Mutations in a nanobody designed against a Streptomyces SSI family serine proteinase inhibitor

Target, the Streptomyces inhibitor: MNRLTRTAALAATLMATCLLAPGTTAHAASGDWLSLTVTRPGTTGGDTRAALLLCDPPQGHPKAAEACAELAAADGDFSRLGDKDTLCPLIYAPVRASAQGSWHGKRIDFERTYGNACEMGAETGSVFALEG

Starting nanobody (VHH), numbered sequentially along the chain: QVQLVESGGGLVQAGGSLRLSCAASGSIFSTNTVGWYRQAPGKQRELVAAINSRGRTEYADSVKGRFTLSRDNAKNTVYLQMNSLKPEDTAVYYCNVAGDGDYWGQGTQVTVSS

Backbone model:
């Protein structure tokens, strides 16, 4: 019985150290995050892809580093995303993109339907590239 | 649903000019490629010109140098300036967003006489 009590005390000490979160962890929890969806309505039912994008560090998204960099360059303004020179094919395959979350303390509530995935990529860059 | 209204068609002599307008409703217009198509009697509808949301254009070979496509996203309107018109340009002209088969208007008739 006396040999086991020493190991239990050391384990409890390590757990208490990990729980010390003076302000900084709460600060991180108020950071940037986006709940992203892309829905392709069709005859087989809607295909939906979803991700929770975090940016400090970039994670939760197939192209998290790129998406976060593009959002930072646009300061979270979705109208500033994308590429001006892309001319997409006139093939109708609609996709619905939505984003809800927080960016630099501002609420994000974005929703847009695009005529196809090329149009979505041209307008939003990597942010809705959820296919991997 | 996008509602599309084409206008500006008419009768013109060869070598003349017309300016077509396409007015649309809905947010899909300002963020998608718009195409102008034409259909002559007994022929398939063909793409004539396309313009992306930011103003980049492409044209069918048969109209390059004669037709100019532009857009005003604030007014949800696309303009097709047709110069040096030929009898083979005679057709009903349609605009369409993203090639959506459900978003066709009634079109506007262009007739070019010799």
């Amino acid at each position: 019985m006396n040999r086991l009590t020493r190991t239990a005390a050391l384990a409890a000490t390590l757990m208490a150290t990990c729980l010390l979160a003076p302000g900084t962890t709460a600060h991180a929890a108020s950071g940037d995050w986006l709940s992203l969806t892309v829905t392709r309505p069709g005859t087989t039912g809607g295909d939906t892809r979803a991700a929770l994008l975090l940016c400090d560090p970039p994670q939760g998204h197939p192209k998290a580093a790129e998406a976060c960099a593009e959002l930072a360059a646009a300061d979270g303004d979705f109208s500033r995303l994308g590429d001006k020179d892309t001319l997409c094919p006139l093939i109708y395959a609609p996709v619905r993109a939505s984003a809800q979350g927080s960016w630099h303390g501002k609420r994000i509530d974005f929703e847009r339907t695009y005529g196809n995935a090329c149009e979505m990529g041209a307008e939003t860059g990597s942010v809705f590239a959820l296919e991997g | 649903q996008v509602q599309l209204v084409e206008s500006g068609g008419g009768l013109v002599q060869a070598g003349g000019s017309l300016r077509l307008s396409c007015a649309a409703s809905g947010s899909i217009f300002s963020t998608n490629t718009v195409g102008w198509y034409r259909q002559a009697p007994g022929k398939q509808r063909e793409l004539v010109a396309a313009i992306n949301s930011r103003g980049r254009t492409e044209y069918a070979d048969s109209v390059k140098g004669r037709f100019t496509l532009s857009r005003d996203n604030a007014k949800n309107t696309v303009y097709l300036q047709m110069n040096s018109l030929k009898p083979e340009d005679t057709a009903v002209y349609y605009c369409n967003v993203a090639g959506d088969g459900d978003y066709w208007g009634q079109g506007t008739q262009v007739t070019v006489s010799s």

All structures and binding outcomes were predictions drawn from modeled interfaces, and none was measured.

The p.Ala98Val mutant was predicted, if tested, to fall behind the parent sequence, at this stage the starting nanobody. Ala98, in CDR3, had rested against target Gly115, whereas the valine mutant could not be placed reliably on the target. A branched side chain may have been hard to accommodate in this setting, although no contacts were available to confirm that. The parent sequence was kept.

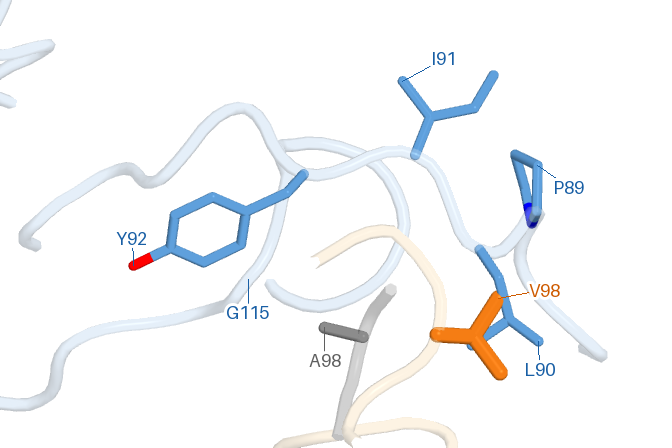
The p.Ala98Val mutant laid onto the parent pose near target Leu90, Tyr92 and Gly115, with the old side chain gray, the new one orange and target residues blue. In every panel, a dashed line is a polar contact in that particular model; a bond that most other predictions lack is treated as absent in the text.

In a word, the prediction for p.Asp102Val was neutral. Asp102, in CDR3, had no consistent partner, while valine met the ring of target Tyr92. Binder Ala98 and the Asp100 backbone also engaged Tyr92, and binder Ala50 reached target Leu87. These gains may have been offset as binder Asn32, Leu47 and Asn52 lost contact with target Glu119, Leu90 and Leu87, respectively. The mutation was not adopted.

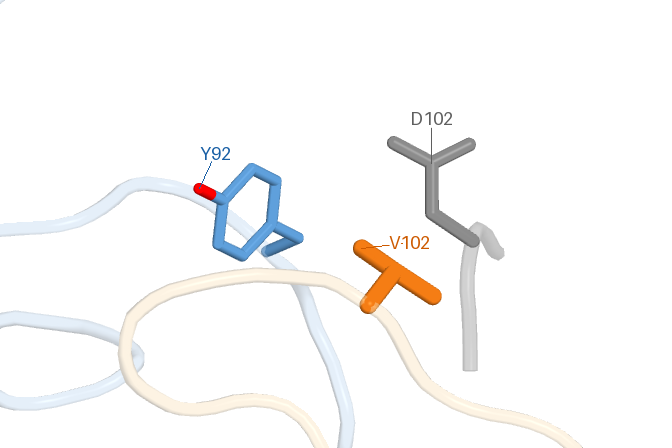
The p.Asp102Val mutation beside target Tyr92, with the parent laid onto the mutant pose.

The conclusion for p.Gly101Gln was that predicted binding was essentially unaffected. Neither glycine nor glutamine at this CDR3 position touched the target consistently, so the added amide apparently had nothing to engage. The parent sequence stood.

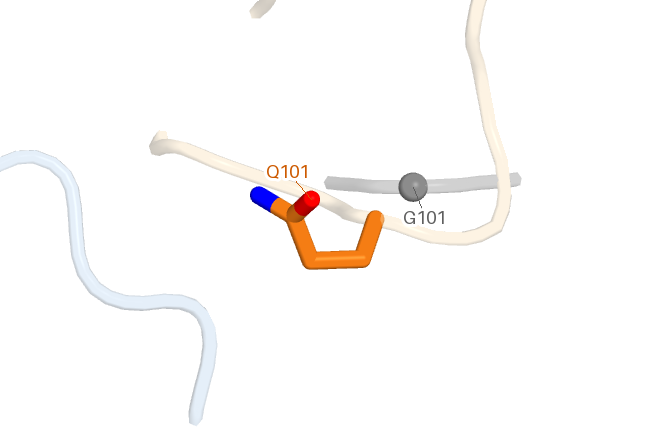
The p.Gly101Gln mutation, with no target residue near enough to be drawn.

In summary, p.Thr31Tyr + p.Arg54Trp + p.Asp102Val was a predicted improvement. In CDR1, Thr31 had touched only target Tyr114, while tyrosine also reached Arg112 and Glu123. In CDR2, Arg54 had lain against target Lys84, hydrogen-bonded to the Leu81 backbone and formed a salt bridge with Glu123. Tryptophan gave up those polar bonds but spread across target Gly82, Asp83, Lys84, Ala122 and Glu123.

Val102 again met target Tyr92, as did binder Ala98. Binder Asp100 exchanged its earlier Tyr92 contacts for a hydrogen bond from its own backbone and touched target Thr113, while binder Asn32 lost target Glu119. Since p.Asp102Val alone had been neutral, the broader aromatic surfaces plausibly contributed, but neither was tested separately. This mutant became the parent sequence.

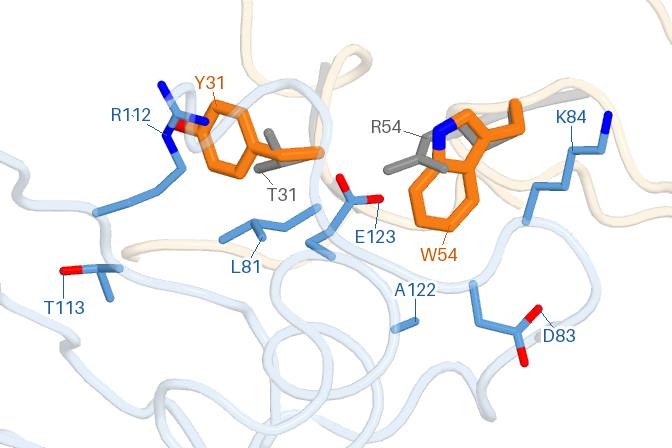
The p.Arg54Trp and p.Thr31Tyr mutations among target Leu81, Asp83, Lys84, Arg112, Ala122 and Glu123.

By the model's reckoning, p.Thr33Arg + p.Arg56Tyr + p.Asp100His was a far weaker binder than the parent sequence. Thr33, in CDR1, had touched target Leu90 and hydrogen-bonded to Glu119 through both backbone and side chain. Arg56, in CDR2, had lain against target Asp85 and bonded to its backbone, and Asp100, in CDR3, had engaged target Tyr92 and Thr113. No dependable complex emerged for the mutant, so the responsible substitution could not be identified. All three were discarded.

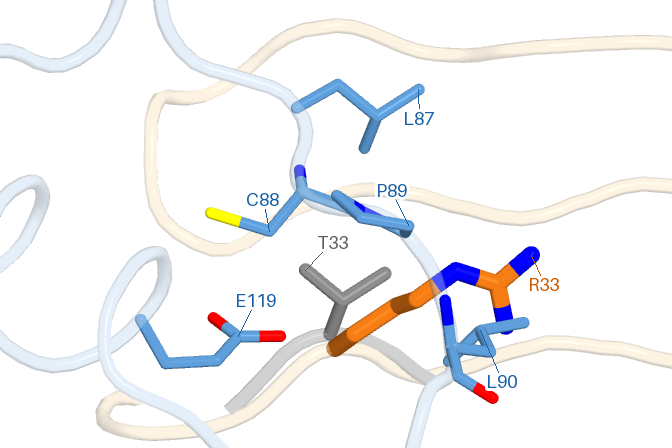
The p.Thr33Arg mutation laid onto the parent pose near target Leu87, Cys88, Leu90 and Glu119.

The p.Gly99Ala mutant showed better predicted binding. At this CDR3 position, glycine and alanine alike only grazed target Tyr92, Pro94, Thr113, Tyr114 and Gly115, and binder Asn32 lost its hydrogen bond to the target Gly115 backbone. Contacts therefore did not explain the gain. Alanine restricts backbone motion more than glycine and may have steadied the loop. The mutation was carried forward.

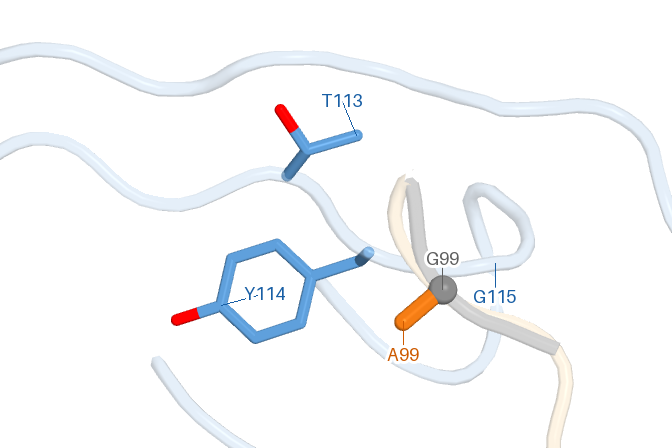
The p.Gly99Ala mutation next to target Thr113, Tyr114 and Gly115.

If tested, p.Thr33Tyr would be expected to fall far behind the parent sequence. Threonine had offered a methyl-bearing side chain to target Leu90 and hydrogen bonds to Glu119, whereas tyrosine left the binding position uncertain. Together with the earlier arginine-containing mutant, this suggested little room for a large residue at binder position 33. Threonine was retained.

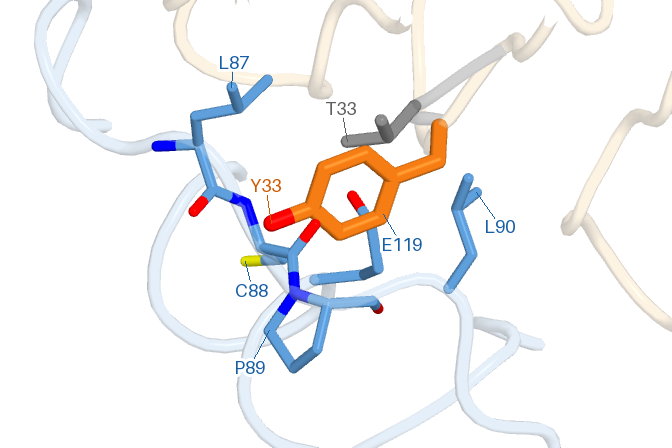
The p.Thr33Tyr mutant laid onto the parent pose near target Leu87, Cys88, Leu90 and Glu119.

Put in one word, p.Ser30Val was predicted to be worse. Both serine and valine at this CDR1 position made only marginal contact with target Glu123, leaving the decline unexplained by contacts. A hydrophobic, branched residue may have suited this edge of the interface less well. Serine was kept.

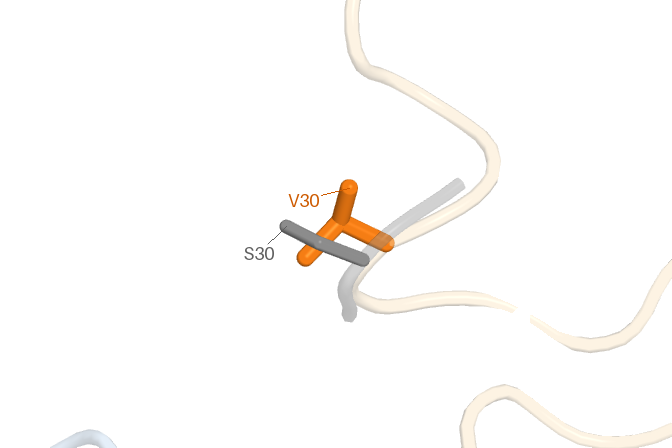
The p.Ser30Val mutation, with no target residue within drawing range.

The verdict on p.Ala98Gly was much poorer predicted binding. In the current parent, binder Ala98 leaned on target Tyr92, and with glycine the model found no trustworthy arrangement. Removing the methyl group probably took away a hydrophobic contact and may also have loosened CDR3. The mutation was rejected.

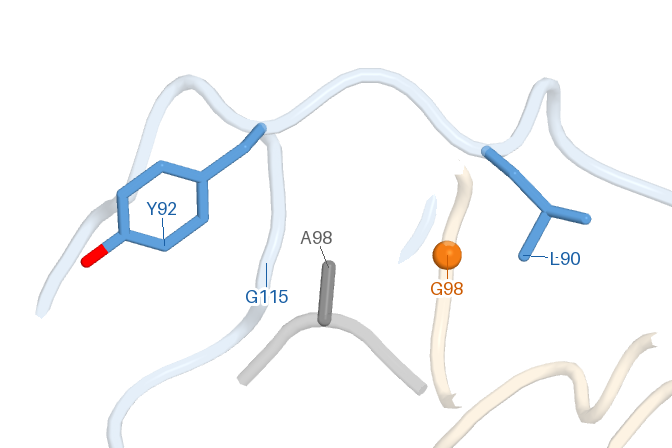
The p.Ala98Gly mutant laid onto the parent pose near target Leu90, Tyr92 and Gly115.

In brief, p.Ala98Val, applied to the current parent, was a predicted improvement. Where alanine had touched target Tyr92, valine reached Leu90, Tyr92 and Gly115, apparently filling a largely nonpolar recess. The same mutation had been unfavorable in the starting nanobody, so its effect depended on the intervening changes. Nearby binder Ala99 and Val102 may have positioned CDR3 to accept it, although this was not isolated. The mutant became the parent sequence.

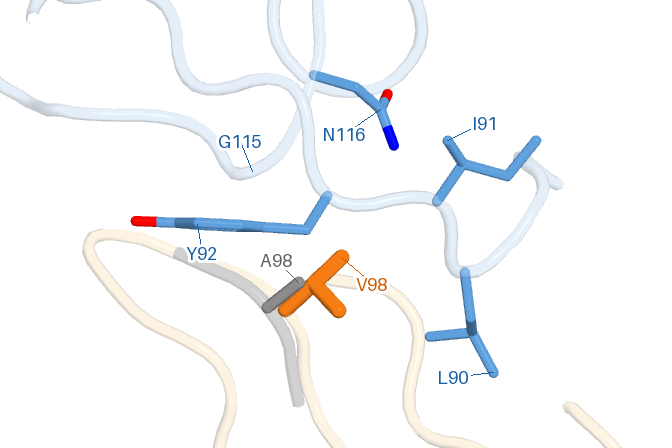
The p.Ala98Val mutation among target Leu90, Ile91, Tyr92, Gly115 and Asn116.

As modeled, p.Val98Glu + p.Gly101Glu + p.Val102Ile bound far more weakly than the parent sequence. Binder Val98 had contacted target Leu90, Tyr92 and Gly115, Val102 had rested on Tyr92, and Gly101 had skimmed that ring. The mutant could not be positioned with any certainty. Burying a carboxylate at position 98 was a plausible cause, but the three CDR3 changes were not separated. None was retained.

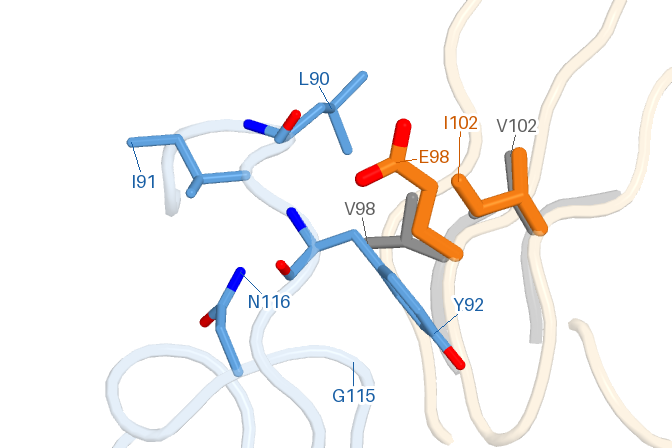
The p.Val98Glu and p.Val102Ile mutations near target Leu90, Ile91, Tyr92 and Gly115.

The p.Gly101Gln mutant of the current parent showed essentially unchanged predicted binding. Glycine and glutamine each brushed target Tyr92 only lightly. As in the starting nanobody, this binder position seemed to tolerate a neutral polar side chain without benefiting from it. Glycine was kept.

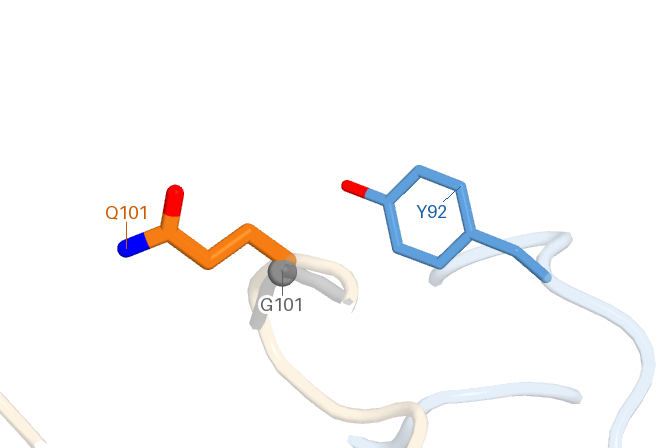
The p.Gly101Gln mutation beside target Tyr92.

In a test, p.Asn52Ala would be expected to trail the parent sequence. Asn52, in CDR2, had hydrogen-bonded to the backbone of target Lys84 and Thr86, whereas alanine merely touched Leu87. Binder Thr33 gained a bond to the target Cys88 backbone, but binder Ala50 lost target Leu87, and binder Trp54 lost target Gly82 and Ala122. The amide thus appeared to hold CDR2 against this target loop, and it was retained.

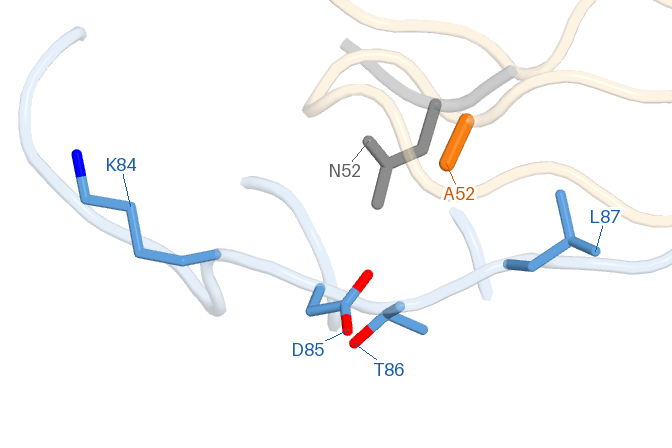
The p.Asn52Ala mutation beside target Lys84, Asp85, Thr86 and Leu87.

The short description of p.Asn52Asp was far worse, as predicted by the model. The binder's hydrogen bonds to the backbone of target Lys84 and Thr86 gave way to an unresolved binding mode. Aspartate matches asparagine in size but, like alanine, lacks a side-chain hydrogen-bond donor. Its negative charge, near backbone carbonyls and target Asp85, may have added a further penalty. The parent sequence stood.

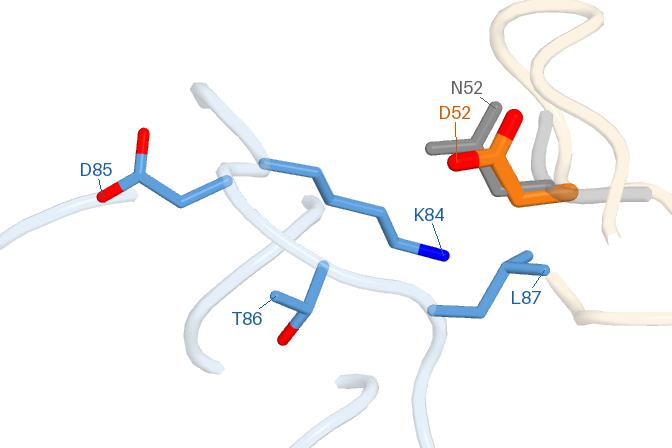
The p.Asn52Asp mutation beside target Lys84, Asp85, Thr86 and Leu87.

The net result of p.Trp54Tyr + p.Asn96Ala + p.Ala99Tyr was much poorer predicted binding. Tyr54 bonded to the target Leu81 backbone and kept Asp83 and Lys84, but lost tryptophan's contacts with Gly82, Ala122 and Glu123. Binder position 96, in CDR3, only grazed target Leu90 with either residue. Tyr99 pressed against target Thr113, which alanine had only skimmed, while binder Asp100 lost Thr113 and binder Thr33 lost target Leu90. Reduced coverage at position 54 and crowding at 99 were both possible causes. The mutant was discarded.

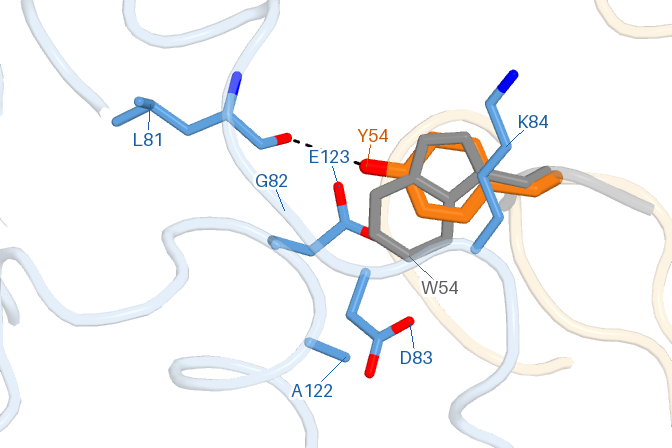
The p.Trp54Tyr mutation among target Leu81, Gly82, Asp83, Lys84, Ala122 and Glu123.

Overall, p.Ser53Asp + p.Glu58Gln + p.Val102Leu was a large predicted setback. Ser53, in CDR2, had hydrogen-bonded to target Glu123, and aspartate instead set a negative charge beside that carboxylate. Binder Gln58, also in CDR2, and Leu102 preserved their predecessors' contacts with target Leu87 and Tyr92, respectively. Binder Arg56 traded its bond to the target Asp85 backbone for a salt bridge with that residue, while binder Tyr31 and Ala50 lost target Tyr114 and Leu87. Charge repulsion was the likeliest explanation, though it was not tested alone. These mutations were not adopted.

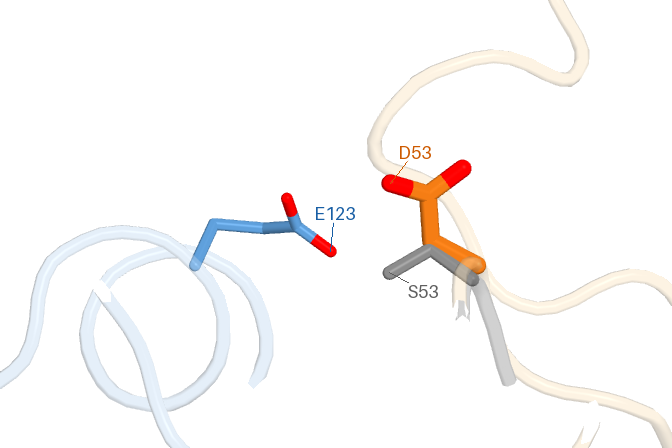
The p.Ser53Asp mutation facing target Glu123.

The best design carried p.Thr31Tyr + p.Arg54Trp + p.Ala98Val + p.Gly99Ala + p.Asp102Val. It had a confidently modeled interface and was predicted to bind far better than the starting nanobody.

Final nanobody: QVQLVESGGGLVQAGGSLRLSCAASGSIFSYNTVGWYRQAPGKQRELVAAINSWGRTEYADSVKGRFTLSRDNAKNTVYLQMNSLKPEDTAVYYCNVVADGVYWGQGTQVTVSS

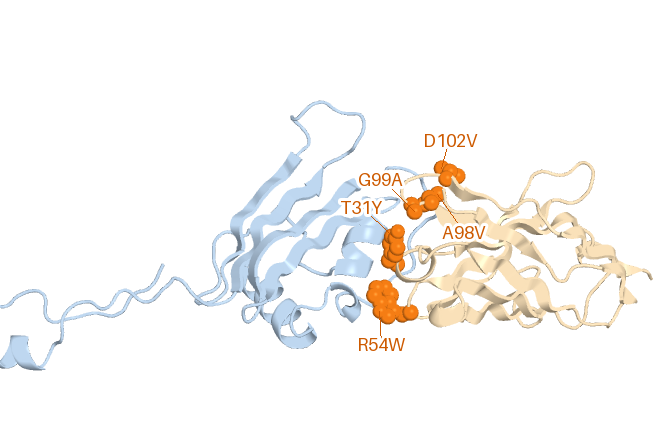
The whole final complex, with the target pale blue, the binder pale orange and side chains differing from the start as orange spheres.

The predictions favored a binder that combined nonpolar coverage with compact hydrogen-bonding residues. Valines at binder positions 98 and 102 covered target Tyr92, with Val98 and framework Tyr37 meeting target Leu90, although Val98 helped only after other changes and Val102 alone was neutral. Alanine was preferred to glycine at 99. The aromatics Tyr31 and Trp54, favored as part of a combination, spanned target Arg112, Tyr114 and Glu123 and the target Gly82 to Lys84 loop. The main polar anchors were binder Thr33 for target Glu119, Asn52 for the backbone of target Lys84 and Thr86, and Ser53 for target Glu123, supported by binder Arg56 at target Asp85 and the binder Asp100 backbone at target Tyr92.

The predictions disfavored a bulky residue at binder position 33, loss of the amide at 52, glycine at 98 and valine at 30. With less certainty, because they appeared only in combinations, they also argued against acidic residues at 53 and 98 and tyrosine at 54 or 99.